Mutating a nanobody against dephospho-CoA kinase

The target was dephospho-CoA kinase from Staphylococcaceae, the enzyme that completes coenzyme A synthesis.

Target sequence: MNSIIGLTGGIASGKSTASAYIEDRGYPVLDADKFSRKATAKGGPSYPGIIEAFGEDILAPDGEIDRQKLGSIIFSDPRRRKVLNGLVHPEIRRMMNEERDRLLKENHVFLDIPLLFENGLDDQCDITLTVYVDESTQKSRLMERNGLSGAEAESRIGSQMPLSEKRDRSDHVLDNSGSRENLYEQIEQFLAKIEK

Starting nanobody: QVQLQESGGGLVQPGGSLRLSCTASESLSSINNVGWYRQISGKERELVARIRIRSGSTDYSDSVKGRFTITRDNTKNTVYLQMNSLKRGDTAVYYCNAFLRFLFLEFDIWGQGTQVTVSS

In silico complex, binder last:
């Protein structure tokens, strides 16, 4: 029986490095953020409804949604957040579930979900897996790799459940405090377990 | 447009106490986190304390742990920083930040800052 594996981590924990390796090993990885971008991009299923609900004033010159404009509208308005969530979340769920069910016929499927535990989506998974680093490593990586100030990095880290809590709740942990080769070895050990 | 207003700064002697307030012009009830940051002269802003609004969980920098306490009052749209046992090294401009990540969006706002000066 093929398994659904929930893959999560924290901001700058190296989850993308892990997911890329897992894909290279031939396992499908469904990325929640990619589905979100697809749903809300021009031509995506959520785009027309968002424009209708919020108006064309939220568009950038290229016709894509201006995230700062839309963010400022929903920042303190729970009603508008609920509207936006209702336009986006069902489309992401539908697209991911359809692709998951199709792929699950042939192989194990990894669901790459940053907010796996925060949104209670771990209940949909047979196995949970967290890519872990300590918080100081998250901060330094955000500053070095994303060009964020220390304050900006802290704000992003604070937007999610502490990564140590995700680690403690997961069935398995990939420690990404070392080299990429060390991470890959841990992934291989995990894959061997699920293949038996 | 949501705005944050800090208050409660001032001059205090070492060992003294102050309570900072960060009041939002609108509800904070669905913000991910509110943080107090400080900018010591000649340095970058650094996190002092953070509260995750939904869970109530808090984080503190090592330099203030045990001395400072962050709390919230959602009925007043206000987050407080109680600062006890103040040291000269706590002298800084203190800023409030409210951060939201929702779906594909990230957005934050900053207050204008309040000066805290610890000197004899």
């Amino acid at each position: 029986m093929n398994s659904i594996i929930g893959l999560t981590g924290g901001i700058a924990s190296g989850k993308s490095t892990a997911s890329a390796y897992i894909e290279d090993r031939g396992y499908p990885v469904l990325d929640a953020d990619k589905f979100s971008r697809k749903a809300t991009a021009k031509g995506g299923p959520s785009y027309p409804g968002i424009i209708e609900a919020f108006g064309e004033d939220i568009l950038a010159p290229d016709g894509e949604i201006d995230r700062q404009k839309l963010g400022s509208i929903i920042f303190s308005d729970p009603r508008r957040r609920k509207v936006l969530n209702g336009l986006v979340h069902p489309e992401i769920r539908r697209m991911m579930n359809e692709e998951r069910d199709r792929l699950l016929k042939e192989n194990h499927v990894f669901l790459d979900i940053p907010l796996l535990f925060e949104n209670g989506l771990d209940d949909q998974c047979d196995i949970t897996l967290t890519v872990y680093v300590d918080e100081s490593t998250q901060k330094s990586r955000l500053m070095e790799r994303n060009g964020l100030s220390g304050a900006e990095a802290e704000s992003r880290i604070g937007s999610q459940m502490p990564l140590s809590e995700k680690r403690d709740r997961s069935d398995h942990v990939l420690d990404n405090s070392g080299s990429r080769e060390n991470l890959y070895e841990q992934i291989e050990q995990f894959l061997a377990k699920i293949e038996k | 447009q949501v705005q944050l207003q800090e208050s409660g700064g001032g001059l205090v002697q070492p060992g003294g106490s102050l309570r900072l307030s960060c009041t939002a012009s609108e509800s904070l009830s669905s913000i991910n986190n509110v943080g107090w940051y400080r900018q010591i002269s000649g340095k970058e802003r650094e996190l002092v304390a953070r509260i995750r609004i939904r869970s109530g969980s808090t984080d503190y920098s090592d330099s203030v742990k045990g001395r400072f306490t962050i709390t919230r009052d959602n009925t007043k749209n206000t987050v407080y920083l109680q600062m006890n046992s103040l040291k000269r090294g706590d002298t800084a401009v203190y800023y409030c930040n409210a951060f939201l990540r929702f779906l594909f969006l990230e957005f934050d706002i900053w207050g204008q800052g309040t000066q805290v000066t610890v000197s004899s």

The site had two sides. One was a largely hydrophobic helical surface around Ile74, Phe75, Leu84 and Val88. The other was polar, running from Ala151 to Pro162, with Glu135 alongside. Numbering is sequential along each chain and follows no antibody scheme.

The structures and binding effects, however plausible, were computed rather than measured. Each mutant was made from the best design so far, the baseline, and compared with it.

The predicted affinity conferred by F107L and I109F trailed that of the starting design. Both original CDR3 residues lay against target Phe75, and Phe107 also reached target Gly71 and Ser72. The mutant could not be placed reliably, so moving the aromatic ring may have spoiled the fit, but no contacts confirmed it.

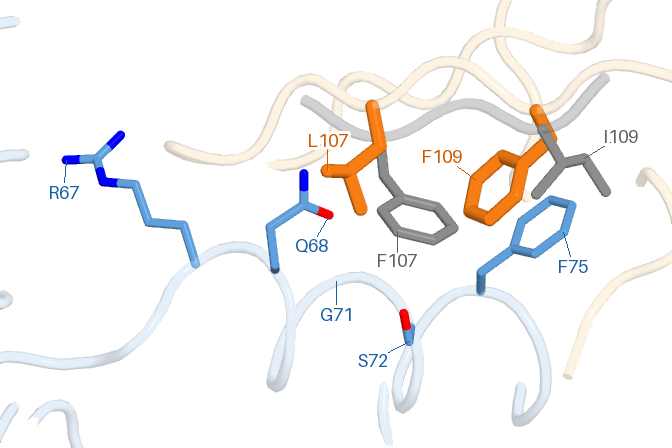
F107L and I109F near target Gly71, Ser72 and Phe75, with old side chains gray, new ones orange and target residues blue. Throughout, dashed lines are the polar contacts of just the one model drawn; a bond that most other predictions lack is treated as absent in the text.

When introduced into CDR1, S30G improved predicted binding and became part of the baseline. The serine's hydrogen bond to target Arg81 disappeared, but binder Ser29 gained a backbone hydrogen bond to that arginine, and binder Asn32 bonded to the backbone of target Ser159. Glycine's flexibility probably let the loop settle differently.

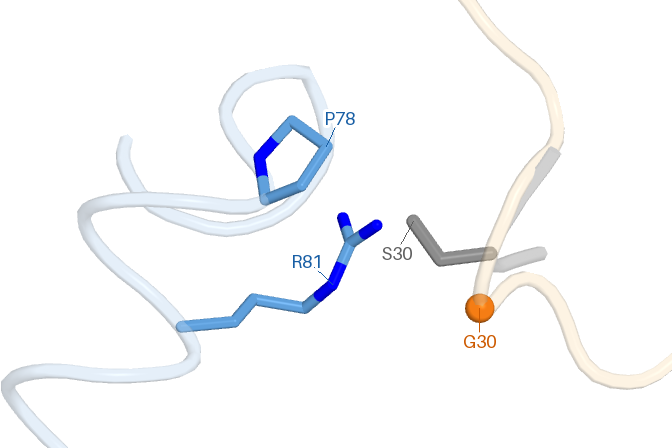
S30G beside target Pro78 and Arg81.

With L100Y and F107K, the modelled complex seemed far more tightly bound, and both were kept. Each new side chain still rested on target Phe75, although Leu100 had also touched target Ile74, and Phe107 target Gly71 and Ser72. Tyrosine and lysine can pack while offering polar tips to water, which may suit the rim of a hydrophobic patch. The contacts did not explain so large a gain or show which mutation supplied it.

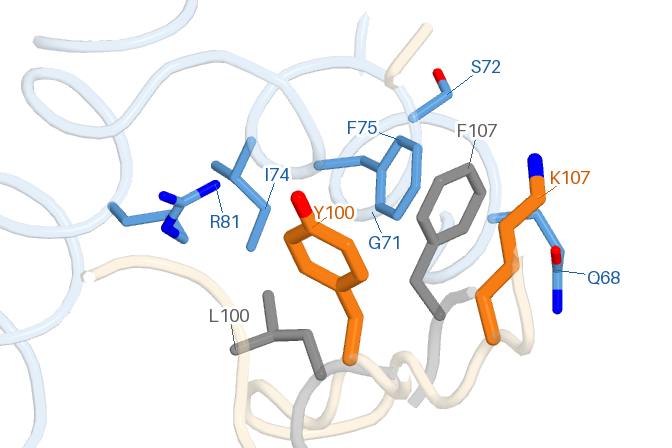
L100Y and F107K near target Gly71, Ser72, Ile74 and Phe75.

The computed affinity with F99N and F102L fell far below the baseline's. Binder Phe99 had covered target Ser155, Arg156 and Ser159, whereas asparagine only grazed the serines. Leu102 picked up target Phe75 but lost Leu84 and Asn85. Binder Asp108 also lost its salt bridge to target Arg156, and new hydrogen bonds elsewhere apparently could not compensate.

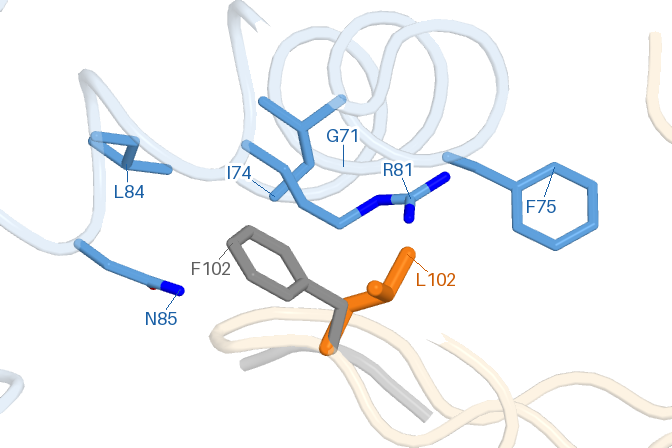
F102L among target Ile74, Phe75, Arg81, Leu84 and Asn85.

Introducing F99Y and F104M impaired predicted binding. Tyr99 kept the phenylalanine's partners, while Met104 held target Arg67 but let go of Leu70. The cost could have come from that lost packing or from accommodating the new hydroxyl.

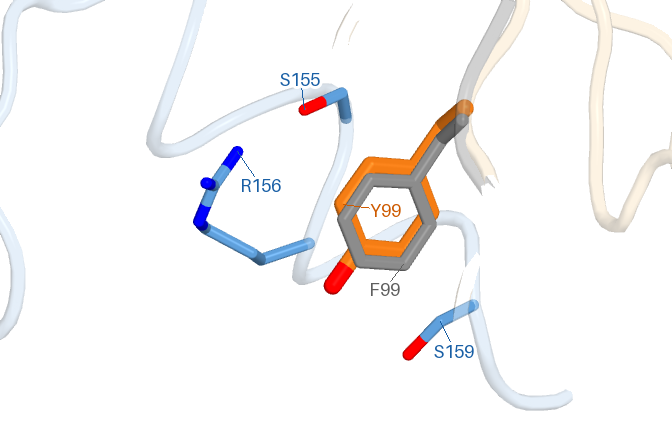
F99Y against target Ser155, Arg156 and Ser159.

With L105D and D108K, the complex was predicted to be much more loosely bound, and no dependable arrangement emerged. Binder Leu105 had lain on target Gly71 and Phe75, while Asp108 bonded to target Ser155 and Arg156. A carboxylate on a hydrophobic surface and a lysine facing arginine were both plausible liabilities, despite removing Asp108's like-charge approach to target Glu152.

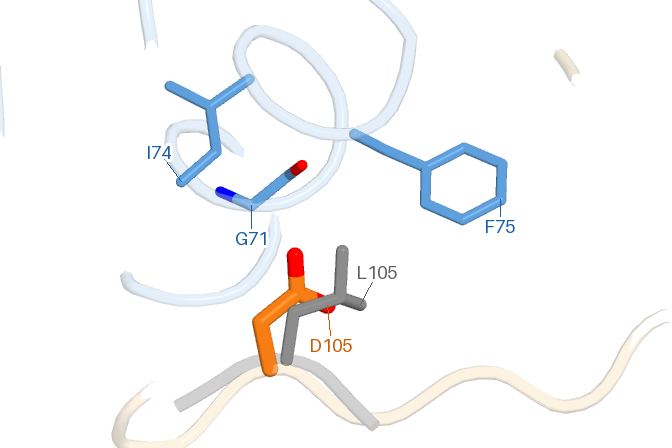
L105D laid onto the earlier design's pose, near target Gly71, Ile74 and Phe75.

The expected affinity conferred by E106Q and K107F lagged far behind the baseline's, and the mutant's placement was uncertain. Neutral glutamine could not reproduce Glu106's salt bridge to target Arg156. The other mutation restored the original phenylalanine where Lys107 had met target Phe75, so the lost charge could not take all the blame.

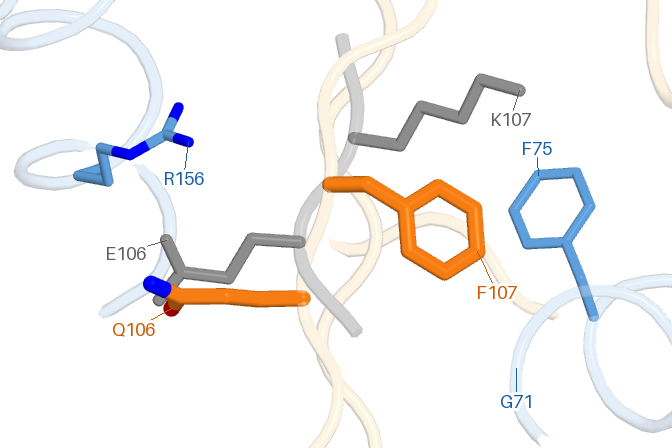
E106Q and K107F with target Gly71, Phe75 and Arg156.

In this binder, R52F and L103I severely impaired predicted binding, leaving no trustworthy pose. Arg52 in CDR2 had donated hydrogen bonds to the backbone of target Gly158 and Gln160 and leaned on Pro162, while binder Leu103 touched target Leu84. Phenylalanine cannot make those bonds, so it looked the likelier cause.

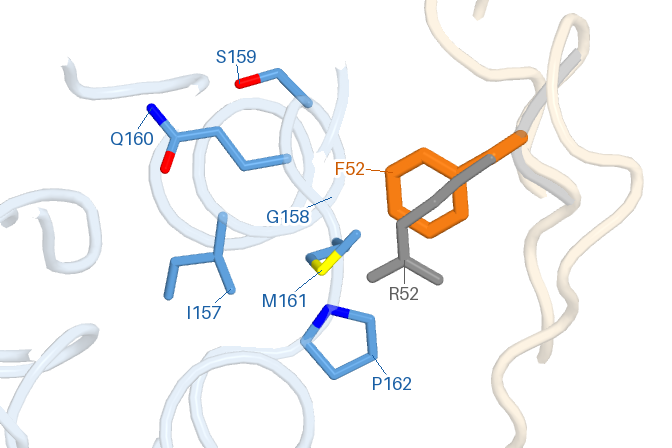
R52F laid onto the earlier design's pose, near target Gly158, Gln160 and Pro162.

With R52K and F102Y, the modelled complex seemed far looser, and its geometry was unresolved. Lysine kept the charge but lacked arginine's broad hydrogen-bonding group, which had spanned target Gly158 and Gln160. Tyrosine added a hydroxyl to a ring that had nestled among target Ile74, Arg81, Leu84 and Asn85. Either conservative mutation could have been responsible.

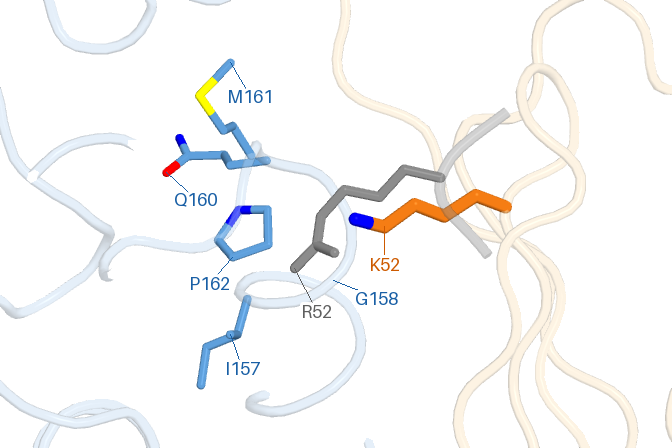
R52K beside target Gly158, Gln160 and Pro162.

The predicted affinity conferred by D108E alone trailed the baseline's by a wide margin. Glutamate kept the hydrogen bond to target Ser155, the salt bridge to Arg156 and the proximity to Glu152. Only binder Asn32's bond to the target Ser159 backbone was lost. The extra methylene may have nudged the binder out of register, though the contacts hardly explained so large a penalty.

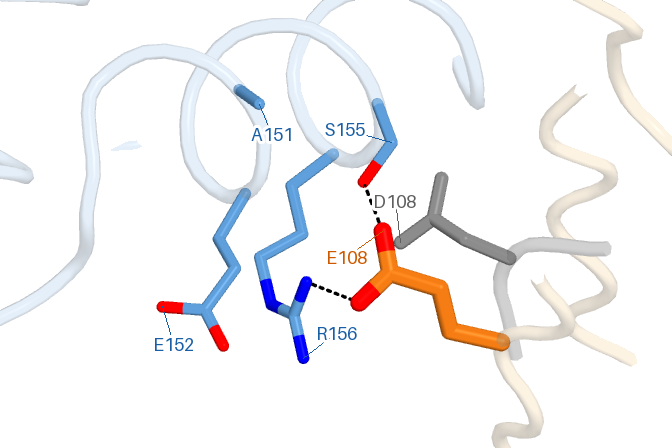
D108E with target Glu152, Ser155 and Arg156.

Introduced together, L103I and L105V improved computed binding and were carried forward. Ile103 kept target Leu84 and added Val88, and Val105 kept target Gly71 and Phe75 and added Ile74. Binder Phe102 and Phe104 also gained contacts with target Phe75 and Leu84, respectively. The beta-branched pair seemed to seat the loop better. Isoleucine's acceptance here also strengthened the earlier suspicion of R52F.

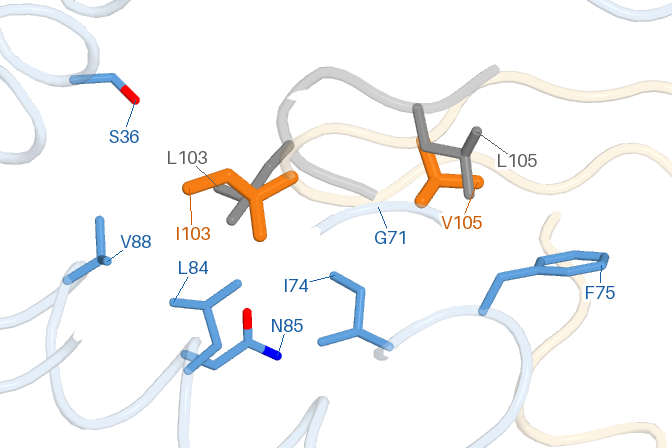
L103I and L105V among target Gly71, Ile74, Phe75, Leu84 and Val88.

With R50G and F99V, the predicted complex seemed far more loosely bound than the new baseline and had no reliable pose. Binder Arg50 had formed salt bridges with target Glu135 and Glu154, which glycine cannot do. Valine offered much less surface than Phe99 had spread across target Ser155, Arg156 and Ser159. Both losses may have loosened the polar side.

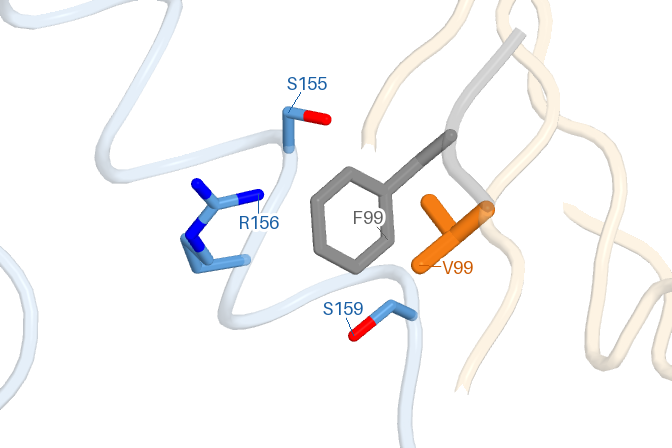
F99V near target Ser155, Arg156 and Ser159.

The modelled affinity with N32D and F102I fell short of the baseline's. Asp32 still touched target Ser159 but lost the backbone hydrogen bond, consistent with giving up an amide donor. Ile102 retained target Ile74 and Arg81 but no longer reached Phe75. Binder Arg101 also lost its bond to target Ser159, so the penalty could have arisen on either side.

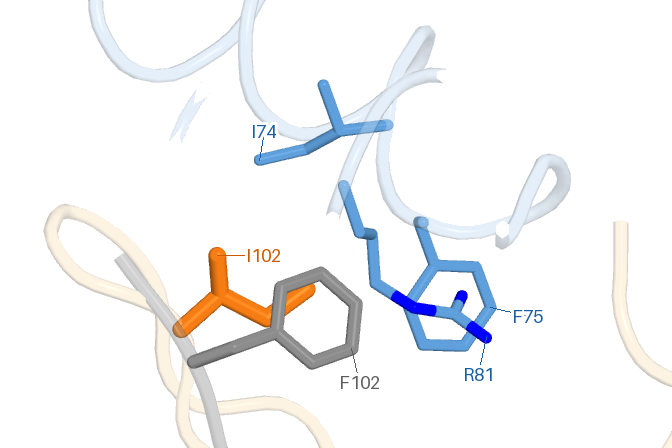
F102I beside target Ile74, Phe75 and Arg81.

When introduced into the baseline, G30F and R50S greatly impaired predicted binding. Phe30 packed against target Pro78 and Arg81, where glycine had made little contact, but Ser50 found no steady partner. Binder Phe102 and Val105 also slipped off target Phe75. Losing Arg50's salt bridges was the simplest explanation, although losing glycine's flexibility may have contributed.

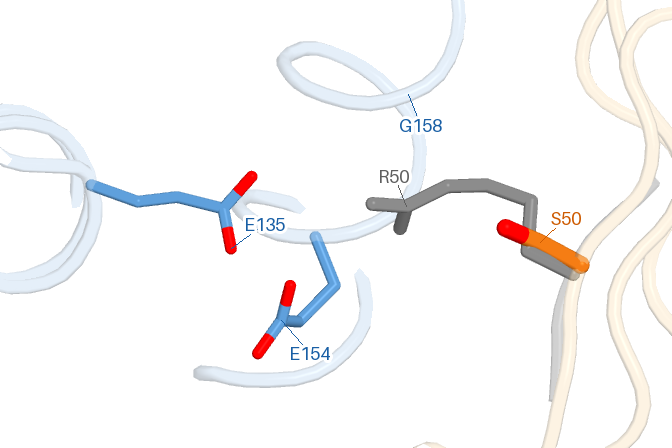
R50S with target Glu135, Glu154 and Gly158.

With I103A, the computed complex seemed more loosely bound. Alanine gave up target Leu84 and Val88 and merely brushed Ile74. Its neighbours suffered too: Phe104 left target Leu84, and Val105 left target Ile74 and Phe75. This single mutation suggested that bulk at position 103 supported the packing of the whole loop tip.

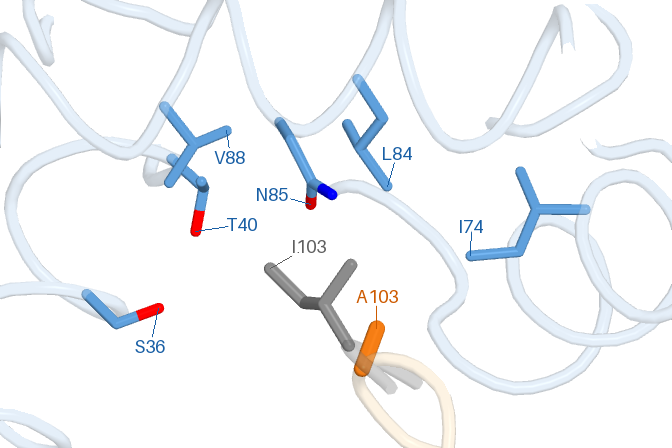
I103A near target Ile74, Leu84 and Val88.

The predicted affinity conferred by N32D and I109R was far below the baseline's, with no credible placement on the target. Aspartate again removed the amide that had bonded to target Ser159, and arginine put a long, charged side chain where isoleucine had met target Phe75. Their contributions could not be separated.

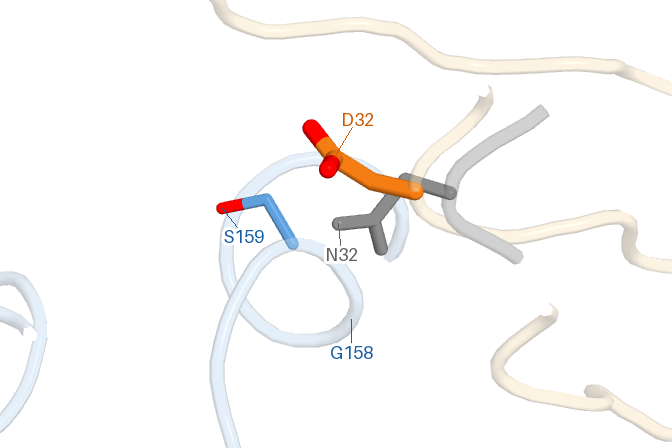
N32D beside target Gly158 and Ser159.

The best design carried S30G, L100Y, L103I, L105V and F107K. It had a confidently modelled interface and was predicted to bind far better than the starting nanobody.

Final nanobody: QVQLQESGGGLVQPGGSLRLSCTASESLSGINNVGWYRQISGKERELVARIRIRSGSTDYSDSVKGRFTITRDNTKNTVYLQMNSLKRGDTAVYYCNAFYRFIFVEKDIWGQGTQVTVSS

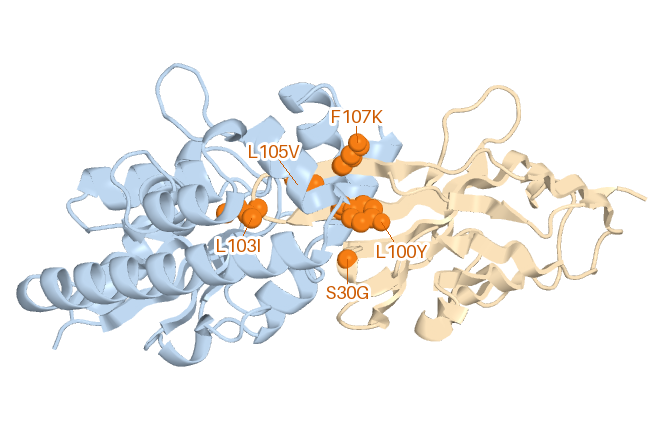
The whole final complex, with the target pale blue, the binder pale orange and the side chains that differ from the start as orange spheres.

Overall, the predictions favored a binder that held both sides of the site. Against target Ile74, Phe75, Leu84 and Val88, they favored a hydrophobic CDR3 tip, with phenylalanines at 102 and 104 and branched aliphatic residues at 103 and 105. Binder Tyr100, Lys107 and Ile109 gathered around target Phe75, and glycine suited position 30 in CDR1.

On the polar side, they favored binder Arg50 for target Glu135 and Glu154, binder Arg52 and Asn32 for the target backbone from Gly158 to Gln160, and binder Glu106 and Asp108 for target Arg156, with the binder's Phe99 ring packed alongside.

The clearest things to avoid, each tested alone, were lengthening Asp108 to glutamate and shrinking Ile103 to alanine. The predictions also disfavored replacing the binder's Arg50, Arg52, Phe99 or Phe102, or putting charge at 32, 105 or 109, though those lessons came from paired mutations and were less certain.